Q: How does a nanobody grip a site where greasy side chains, acidic groups and exposed backbone lie side by side? The target is a cupin type-2 domain-containing protein from a Thermoprotei archaeon.

Target sequence: MCRGCLDLVVIIEPGDAEWVVVNEKVRRKVFSSGNLMFVIYDLDPGAEVPLHQHPEEQAGFIVKGEVEIYTDTTRRVLKEGSWYHFEPNEPHGGRVVGSQKALVVDVFTPPKKEFLEPSRK

Starting nanobody: EVQLVESGGGLVRAGGSLRLSCAASLRTSNLIIPQMGWFRQDPGKEREFVAAINWSGGGTSYPDSVKGRFTISKDNARNAVYLQMNNLKPEDTAVYYCAVLVFNRRTGVLQKYWGQGTQVTVSS

Backbone model:
Amino acid sequence: MCRGCLDLVVIIEPGDAEWVVVNEKVRRKVFSSGNLMFVIYDLDPGAEVPLHQHPEEQAGFIVKGEVEIYTDTTRRVLKEGSWYHFEPNEPHGGRVVGSQKALVVDVFTPPKKEFLEPSRK
Amino acid sequence: EVQLVESGGGLVRAGGSLRLSCAASLRTSNLIIPQMGWFRQDPGKEREFVAAINWSGGGTSYPDSVKGRFTISKDNARNAVYLQMNNLKPEDTAVYYCAVLVFNRRTGVLQKYWGQGTQVTVSS
């Protein structure tokens, strides 16, 4: 067992984490502990995360809806149940396709520093 | 941030009882407590888990070394936990530390905080 661990499962209830508004079409919830960060994205139709990169390794999956995932060289529409993975610093982006909302879970390791700090004030 | 205030330690004869208390003060409304617990450390030995309680549902956990003798309880209104220690033995002599897990509802960060420790000494 881990030293200093309380040896009892830690439970975070659905309402404990707050939705953080990223923009008019994108909201997220974050859970981060140790070496893992989970992010749930609630995405309206037409939501887009433009091509970008970061040093954290990222994987994720589509819980609801359809999302076009793209890199420098690849574009592909993924439907619910699909998984994806980006290497550290692999350029990537995505957009919701069709008229349905999307719900996406992303996992980062190590935790993405941008999300750990509250915005100023 | 988070401040912990522990109390209740002291000197007691074997077979006696003590009750430890720990209250958490949370600086902002963004913070909640999913779990609290107790650890102990003998001089020259490794830190040992003693008890934990979940804030939701009240589930508890104890190692075999204290099961049936120690009881953890909580007071949600005071952000406090208590450790009732009965039938104390000399091997229970240690510094007891309160531990609290704190979740930031906005950032999603789960982080552990430790109290300063309170001495429990059980004499033969």
């Amino acid at each position: 067992m881990c030293r200093g661990c309380l040896d009892l499962v830690v439970i975070i209830e659905p309402g404990d984490a707050e939705w953080v508004v990223v923009n008019e079409k994108v909201r997220r919830k974050v859970f981060s502990s140790g070496n893992l960060m989970f992010v749930i994205y609630d995405l309206d139709p037409g939501a887009e995360v433009p091509l970008h990169q970061h040093p954290e390794e990222q994987a994720g999956f589509i819980v609801k809806g359809e999302v076009e995932i793209y890199t420098d060289t690849t574009r592909r529409v993924l439907k619910e149940g699909s998984w994806y993975h980006f290497e550290p610093n692999e350029p990537h982006g995505g957009r919701v396709v069709g008229s349905q909302k999307a719900l996406v879970v992303d996992v980062f390791t190590p935790p993405k520093k941008e999300f750990l700090e509250p915005s100023r004030k | 941030e988070v401040q912990l205030v522990e109390s209740g330690g002291g000197l007691v004869r074997a077979g006696g009882s003590l009750r430890l208390s720990c209250a958490a003060s949370l600086r902002t409304s963004n913070l909640i407590i999913p779990q609290m617990g107790w650890f102990r450390q003998d001089p020259g030995k490794e830190r040992e888990f003693v008890a934990a309680i979940n804030w939701s549902g009240g589930g508890t956990s104890y190692p075999d070394s204290v099961k049936g003798r120690f009881t953890i309880s909580k007071d949600n209104a005071r952000n406090a936990v208590y450790l009732q220690m009965n039938n104390l033995k000399p091997e229970d002599t240690a510094v007891y530390y309160c531990a609290v897990l704190v979740f930031n509802r906005r950032t999603g960060v789960l982080q552990k905080y430790w109290g300063q420790g309170t001495q429990v000494t059980v004499s033969s």

A: It has to cover nonpolar surface while offering partners to the polar groups it buries. All structures and binding outcomes here are computed, not measured. Numbering is sequential along each chain rather than by antibody convention, and residues belong to the binder unless marked as the target's.

Q: What does I53F+T107W do to the starting design?

A: It is predicted to impair binding. In CDR3, tryptophan extends position 107's reach from target P118 to target L116 and E117, while position 53 in CDR2 still only grazes target L8. S61 loses its hydrogen bond to the target D7 backbone, and A52 and L101 lose some packing, so the added bulk may unseat other parts of the interface.

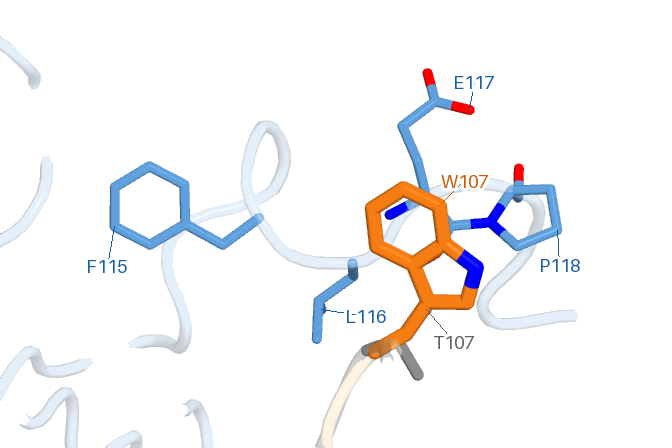
T107W beside target F115 to P118, with the old side chain gray, the new one orange and target residues blue. In every panel, a dashed line is a polar contact in that particular model; the description keeps to bonds found in a majority of the models.

Q: And F103W+K112R?

A: This variant comes out behind the start in the prediction. In CDR3, F103 lies against target I12, D16, A17 and F31; tryptophan gives up target D16, and L110 leaves target F31, perhaps through crowding. R112 keeps lysine's hydrogen bond to the target G4 backbone.

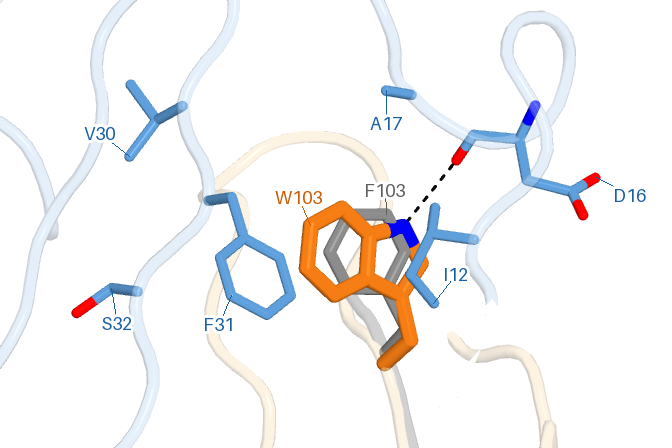
F103W among target I12, D16, A17 and F31.

Q: How does L101H+G108A fare?

A: Predicted binding is sharply reduced, with no reliable placement of the binder. In the starting CDR3, L101 covers target L6 and V10, and G108 bonds backbone to backbone with target S32. A polar ring or an extra methyl could disrupt these contacts, but that is inference.

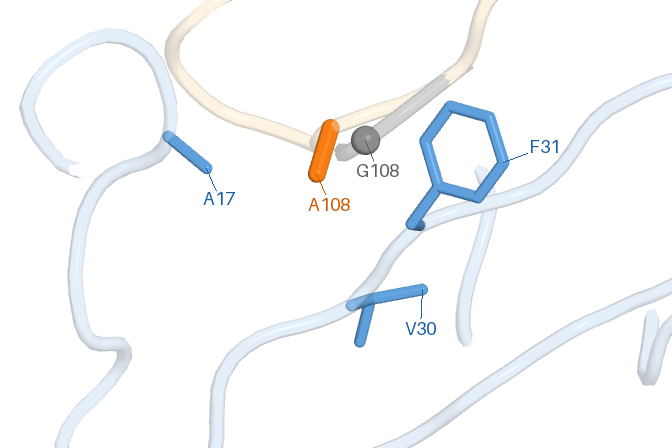
G108A near target A17, V30 and F31.

Q: What about G37M+S61M?

A: The modelled interface deteriorates. In CDR2, M61 lies along target L6, D7 and L8 but sacrifices serine's hydrogen bond to the target backbone. In CDR1, M37 finds no lasting partner, and nearby Q35 loses its packing against target L6 and L8.

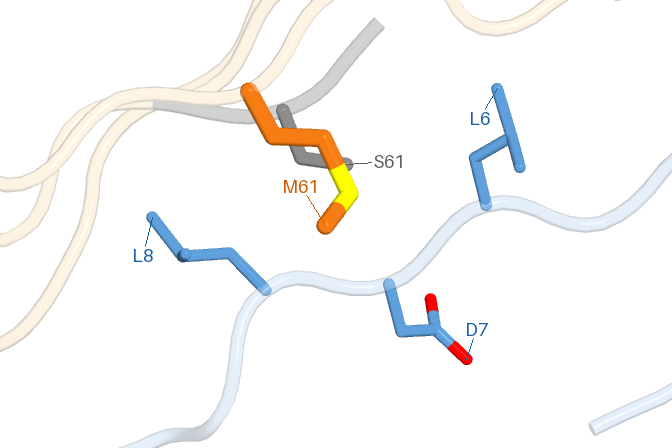
S61M alongside target L6, D7 and L8.

Q: What happens with N104H+K112M?

A: It is predicted to improve binding and becomes the current lead. N104 has no consistent partner, whereas histidine rests against target P118. M112 trades lysine's bond to the target G4 backbone for nonpolar contact with target L6. Either gain may outweigh the losses, which include L110's backbone bond to target S32, but their shares cannot be separated.

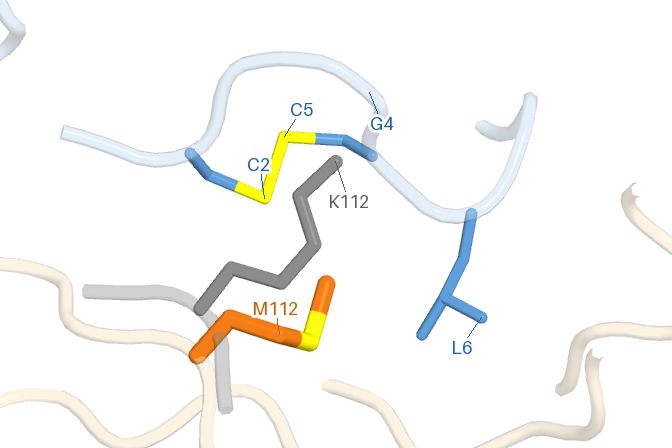
K112M near target G4, C5 and L6.

Q: What does S61N+T107G do to that lead?

A: Predicted binding is essentially unchanged, so neither substitution is kept. N61 retains the bond to the target D7 backbone and adds one to its side chain, but leaves target L8. G107 gives up threonine's packing against target P118. Gain and loss may cancel.

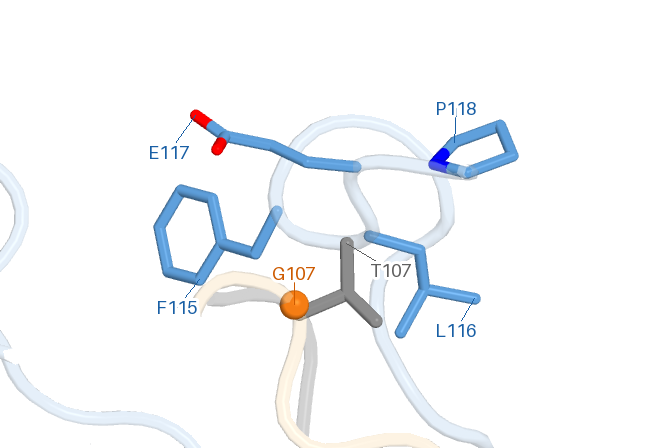
T107G beside target F115 to P118.

Q: And Q35H+T107D?

A: That pair is expected to hurt. Q35 hydrogen-bonds to the backbone of target L8 and V9; histidine keeps only the latter bond, and N54 loses its own bond to target V9. D107 still meets target P118, though its charge may be unwelcome near target E117.

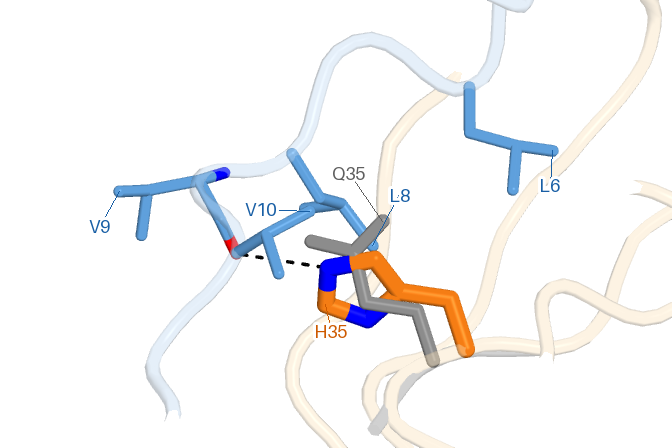
Q35H beside target L6, L8, V9 and V10.

Q: What comes of S56P+G108D?

A: Predicted binding drops steeply, and no trustworthy complex emerges. Proline removes the hydroxyl that bonds to target E13, and aspartate adds bulk and charge where G108 meets target S32. Neither can be blamed alone.

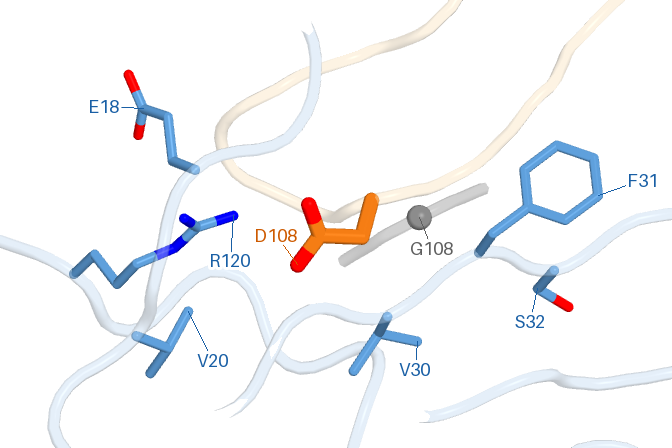
G108D near target V30, F31 and S32.

Q: How about L101E+R106K?

A: Predicted binding is reduced. Glutamate only brushes target V10, which leucine covers, and a charge probably suits that greasy spot poorly. In CDR3, K106 stays against target E18 and V20 but lacks arginine's salt bridge to the acid. Q35 and N54 also lose their bonds to target V9.

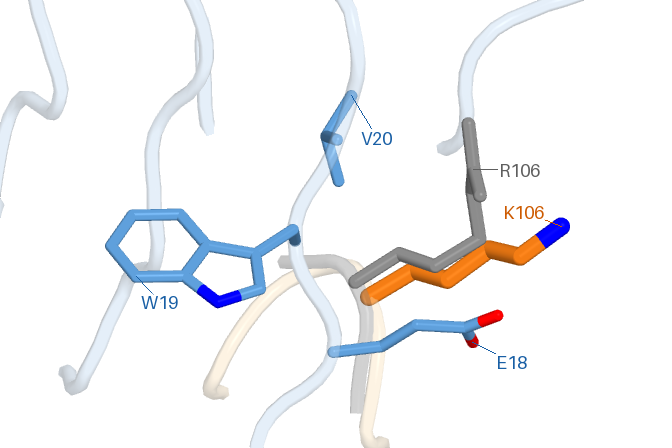
R106K beside target E18, W19 and V20.

Q: Where does Q35N+R106F land?

A: About level in the prediction, so the current lead stays. The shorter N35 holds only the backbone bond to target V9. F106 retains contact with target E18 and V20 without the salt bridge, but R105 now bridges to target E18, which may compensate.

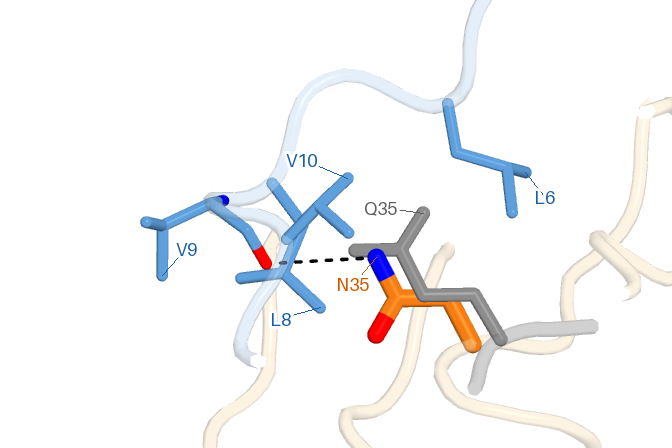
Q35N beside target L6, L8, V9 and V10.

Q: What about P34I+S56K?

A: This variant comes out ahead in the prediction and becomes the current lead, with N104H+K112M retained. In CDR2, serine's hydrogen bond to target E13 gives way to lysine's salt bridges with target E13 and D16. In CDR1, isoleucine touches target I12 as proline does. The charge pairing is a plausible cause, though no variant isolates it.

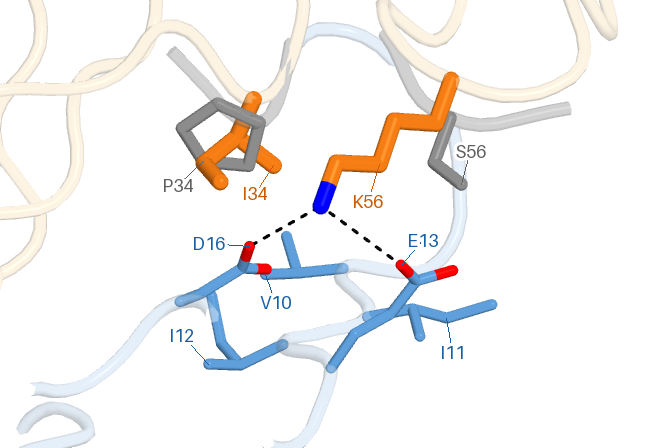
P34I+S56K near target I12, E13 and D16.

Q: How does I32R+I53V compare?

A: Predicted binding hardly moves, and the lead is retained. In CDR1, I32 leans on target D16, whereas arginine only skims it and forms no salt bridge. Position 53 remains marginal to target L8. Placing a positive charge near an acid does not ensure that they pair.

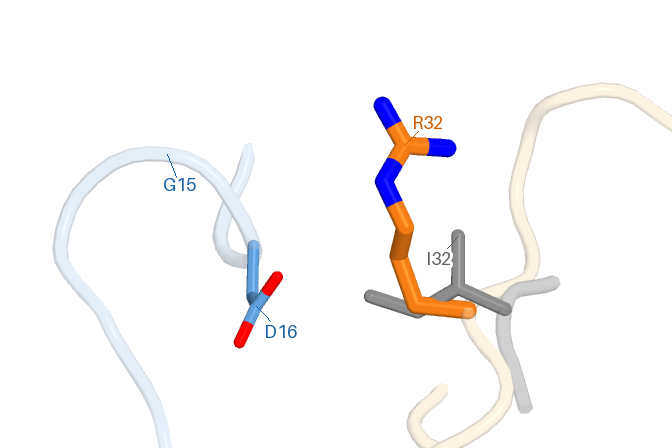
I32R near target G15 and D16.

Q: And Q35L+F103Y?

A: The modelled interface deteriorates. Y103 preserves phenylalanine's contacts and adds a hydrogen bond to the target V30 backbone. L35 sits against target L6 and L8, but its side chain cannot make glutamine's bonds to the target backbone, which seems the likelier cost.

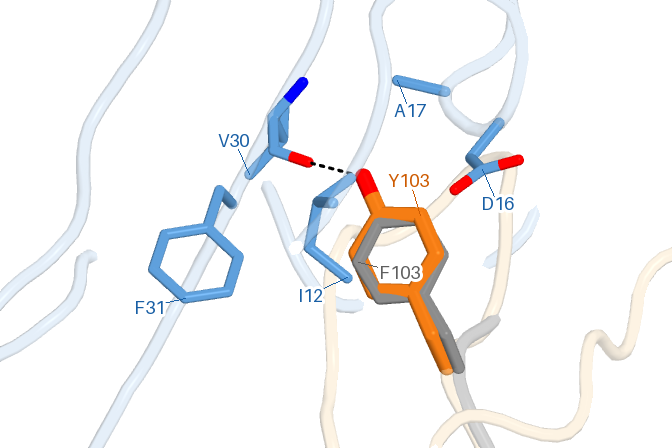
F103Y among target I12, D16, A17, V30 and F31.

Q: What does N30F+G59N do?

A: It makes little predicted difference and is not carried forward. In CDR1, F30 settles against target E18, which asparagine scarcely reaches, while position 59 in CDR2 stays at the fringe of target L8. Both positions appear peripheral.

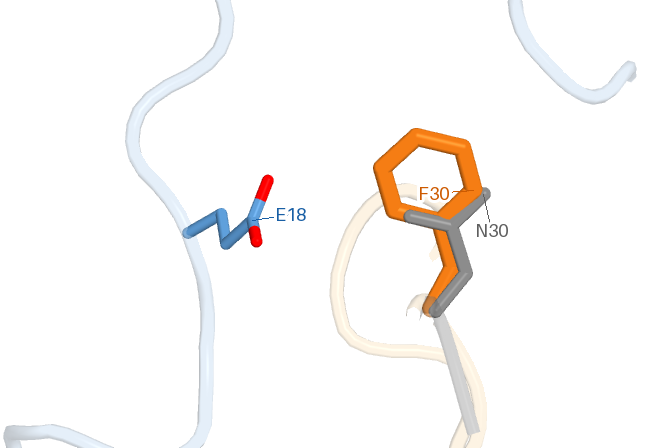
N30F beside target E18.

Q: How does I34R+N54R fare?

A: It is predicted to impair binding. R34 keeps contact with target I12 and forms a salt bridge to target D16, but K56 loses its bridge to that same acid. R54 goes from glancing contact to bonding the target V9 backbone and touching target I11. The clustered positive charges may compete with or repel one another.

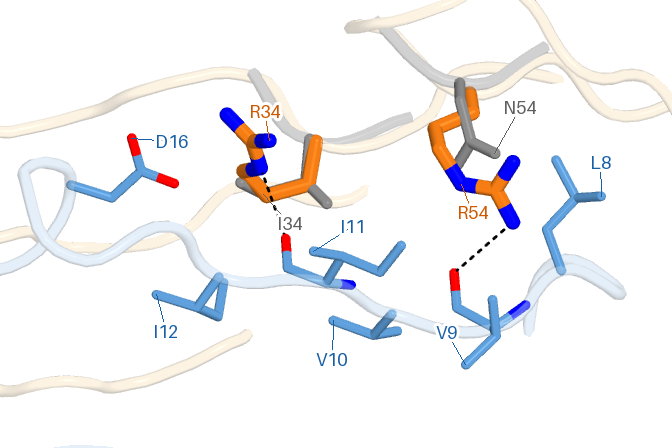
I34R+N54R near target V9, I11, I12 and D16.

Q: What about T107I+G108L?

A: This variant falls far behind in the prediction and has no dependable bound structure. In the current lead, T107 meets target L116 and P118 while G108 bonds to the target S32 backbone. So close an approach may leave no room for leucine.

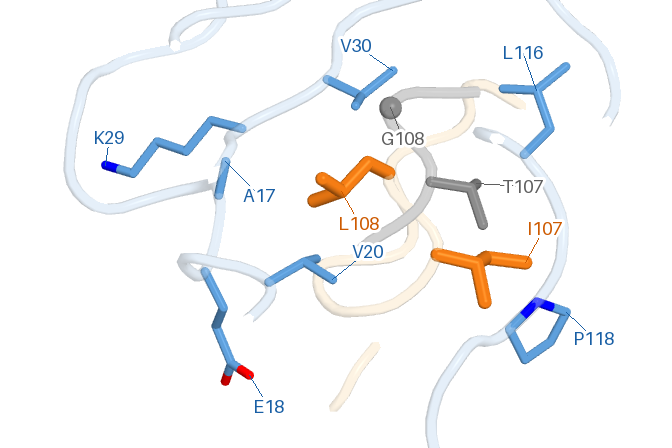
T107I+G108L near target V20, V30, L116 and P118.

Q: And G108D+L110Y?

A: It is expected to hurt badly, again leaving the binder's position unresolved. The substitutions put a charge at the glycine next to target S32 and a larger ring where L110 covers target V10 and F31. Either could spoil the fit of CDR3.

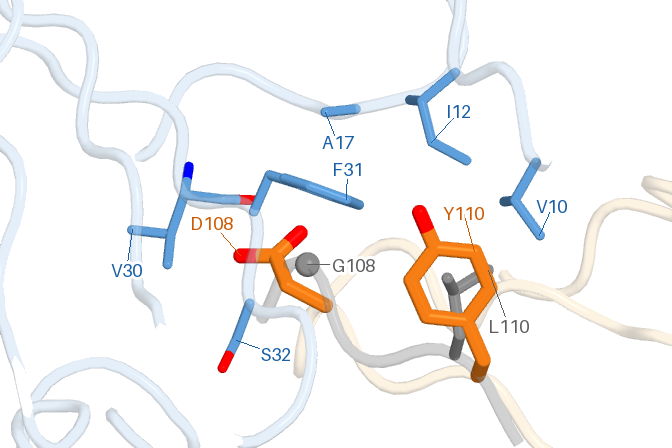
G108D+L110Y near target V10, V30, F31 and S32.

Q: What happens with F103S+R105L?

A: Predicted binding is reduced. Serine abandons the aromatic ring's contacts and only grazes target I12. L105 keeps the main-chain bond to target E18 but loses arginine's salt bridge there and its bonds to the backbone of target G15 and D16. Both losses plausibly matter.

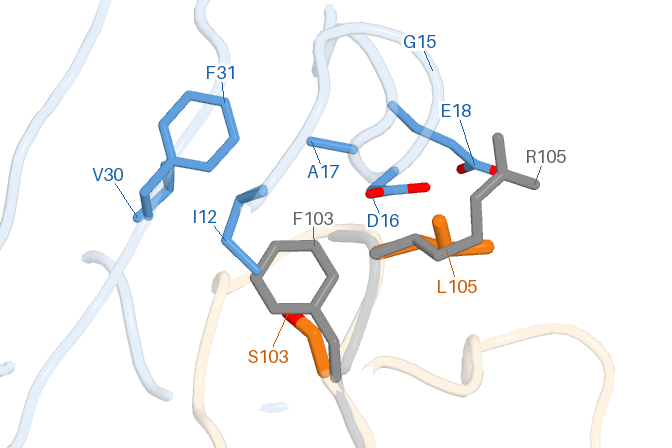
F103S+R105L among target I12, G15, D16, E18 and F31.

Q: Which design is best overall?

A: The one carrying P34I+S56K+N104H+K112M. Its predicted binding is far better than the start's, though confidence in the modelled interface is moderate.

Final sequence: EVQLVESGGGLVRAGGSLRLSCAASLRTSNLIIIQMGWFRQDPGKEREFVAAINWKGGGTSYPDSVKGRFTISKDNARNAVYLQMNNLKPEDTAVYYCAVLVFHRRTGVLQMYWGQGTQVTVSS

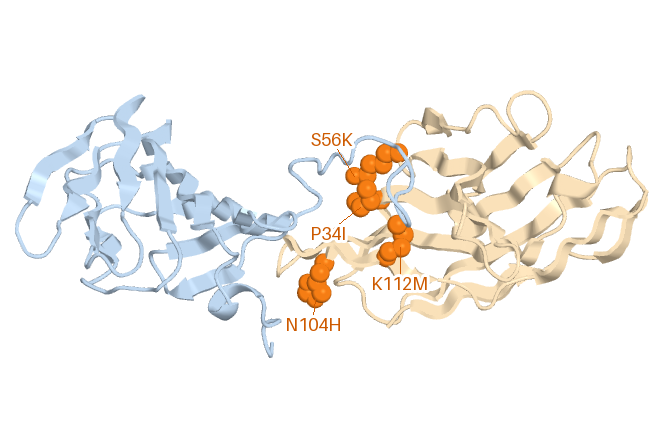
The final complex, with the target pale blue, the binder pale orange and the side chains that differ from the start as orange spheres.

Q: What does this target want from a binder?

A: The predictions favor nonpolar cover for target L6, V10, I12 and F31, supplied by framework F39 and F49 together with I34, L101, F103, L110 and M112. They favor an amide at position 35 to bond with the target backbone, and positive side chains at 56, 105 and 106 that reach target E13, D16 and E18, although the charge at 106 appears replaceable. Glycine looks safest at 108, since every variant replacing it falls far behind, albeit always with a second substitution. With the same caveat, the predictions argue against tryptophan or serine at 103, polar residues at 101 and extra positive charge crowded around K56.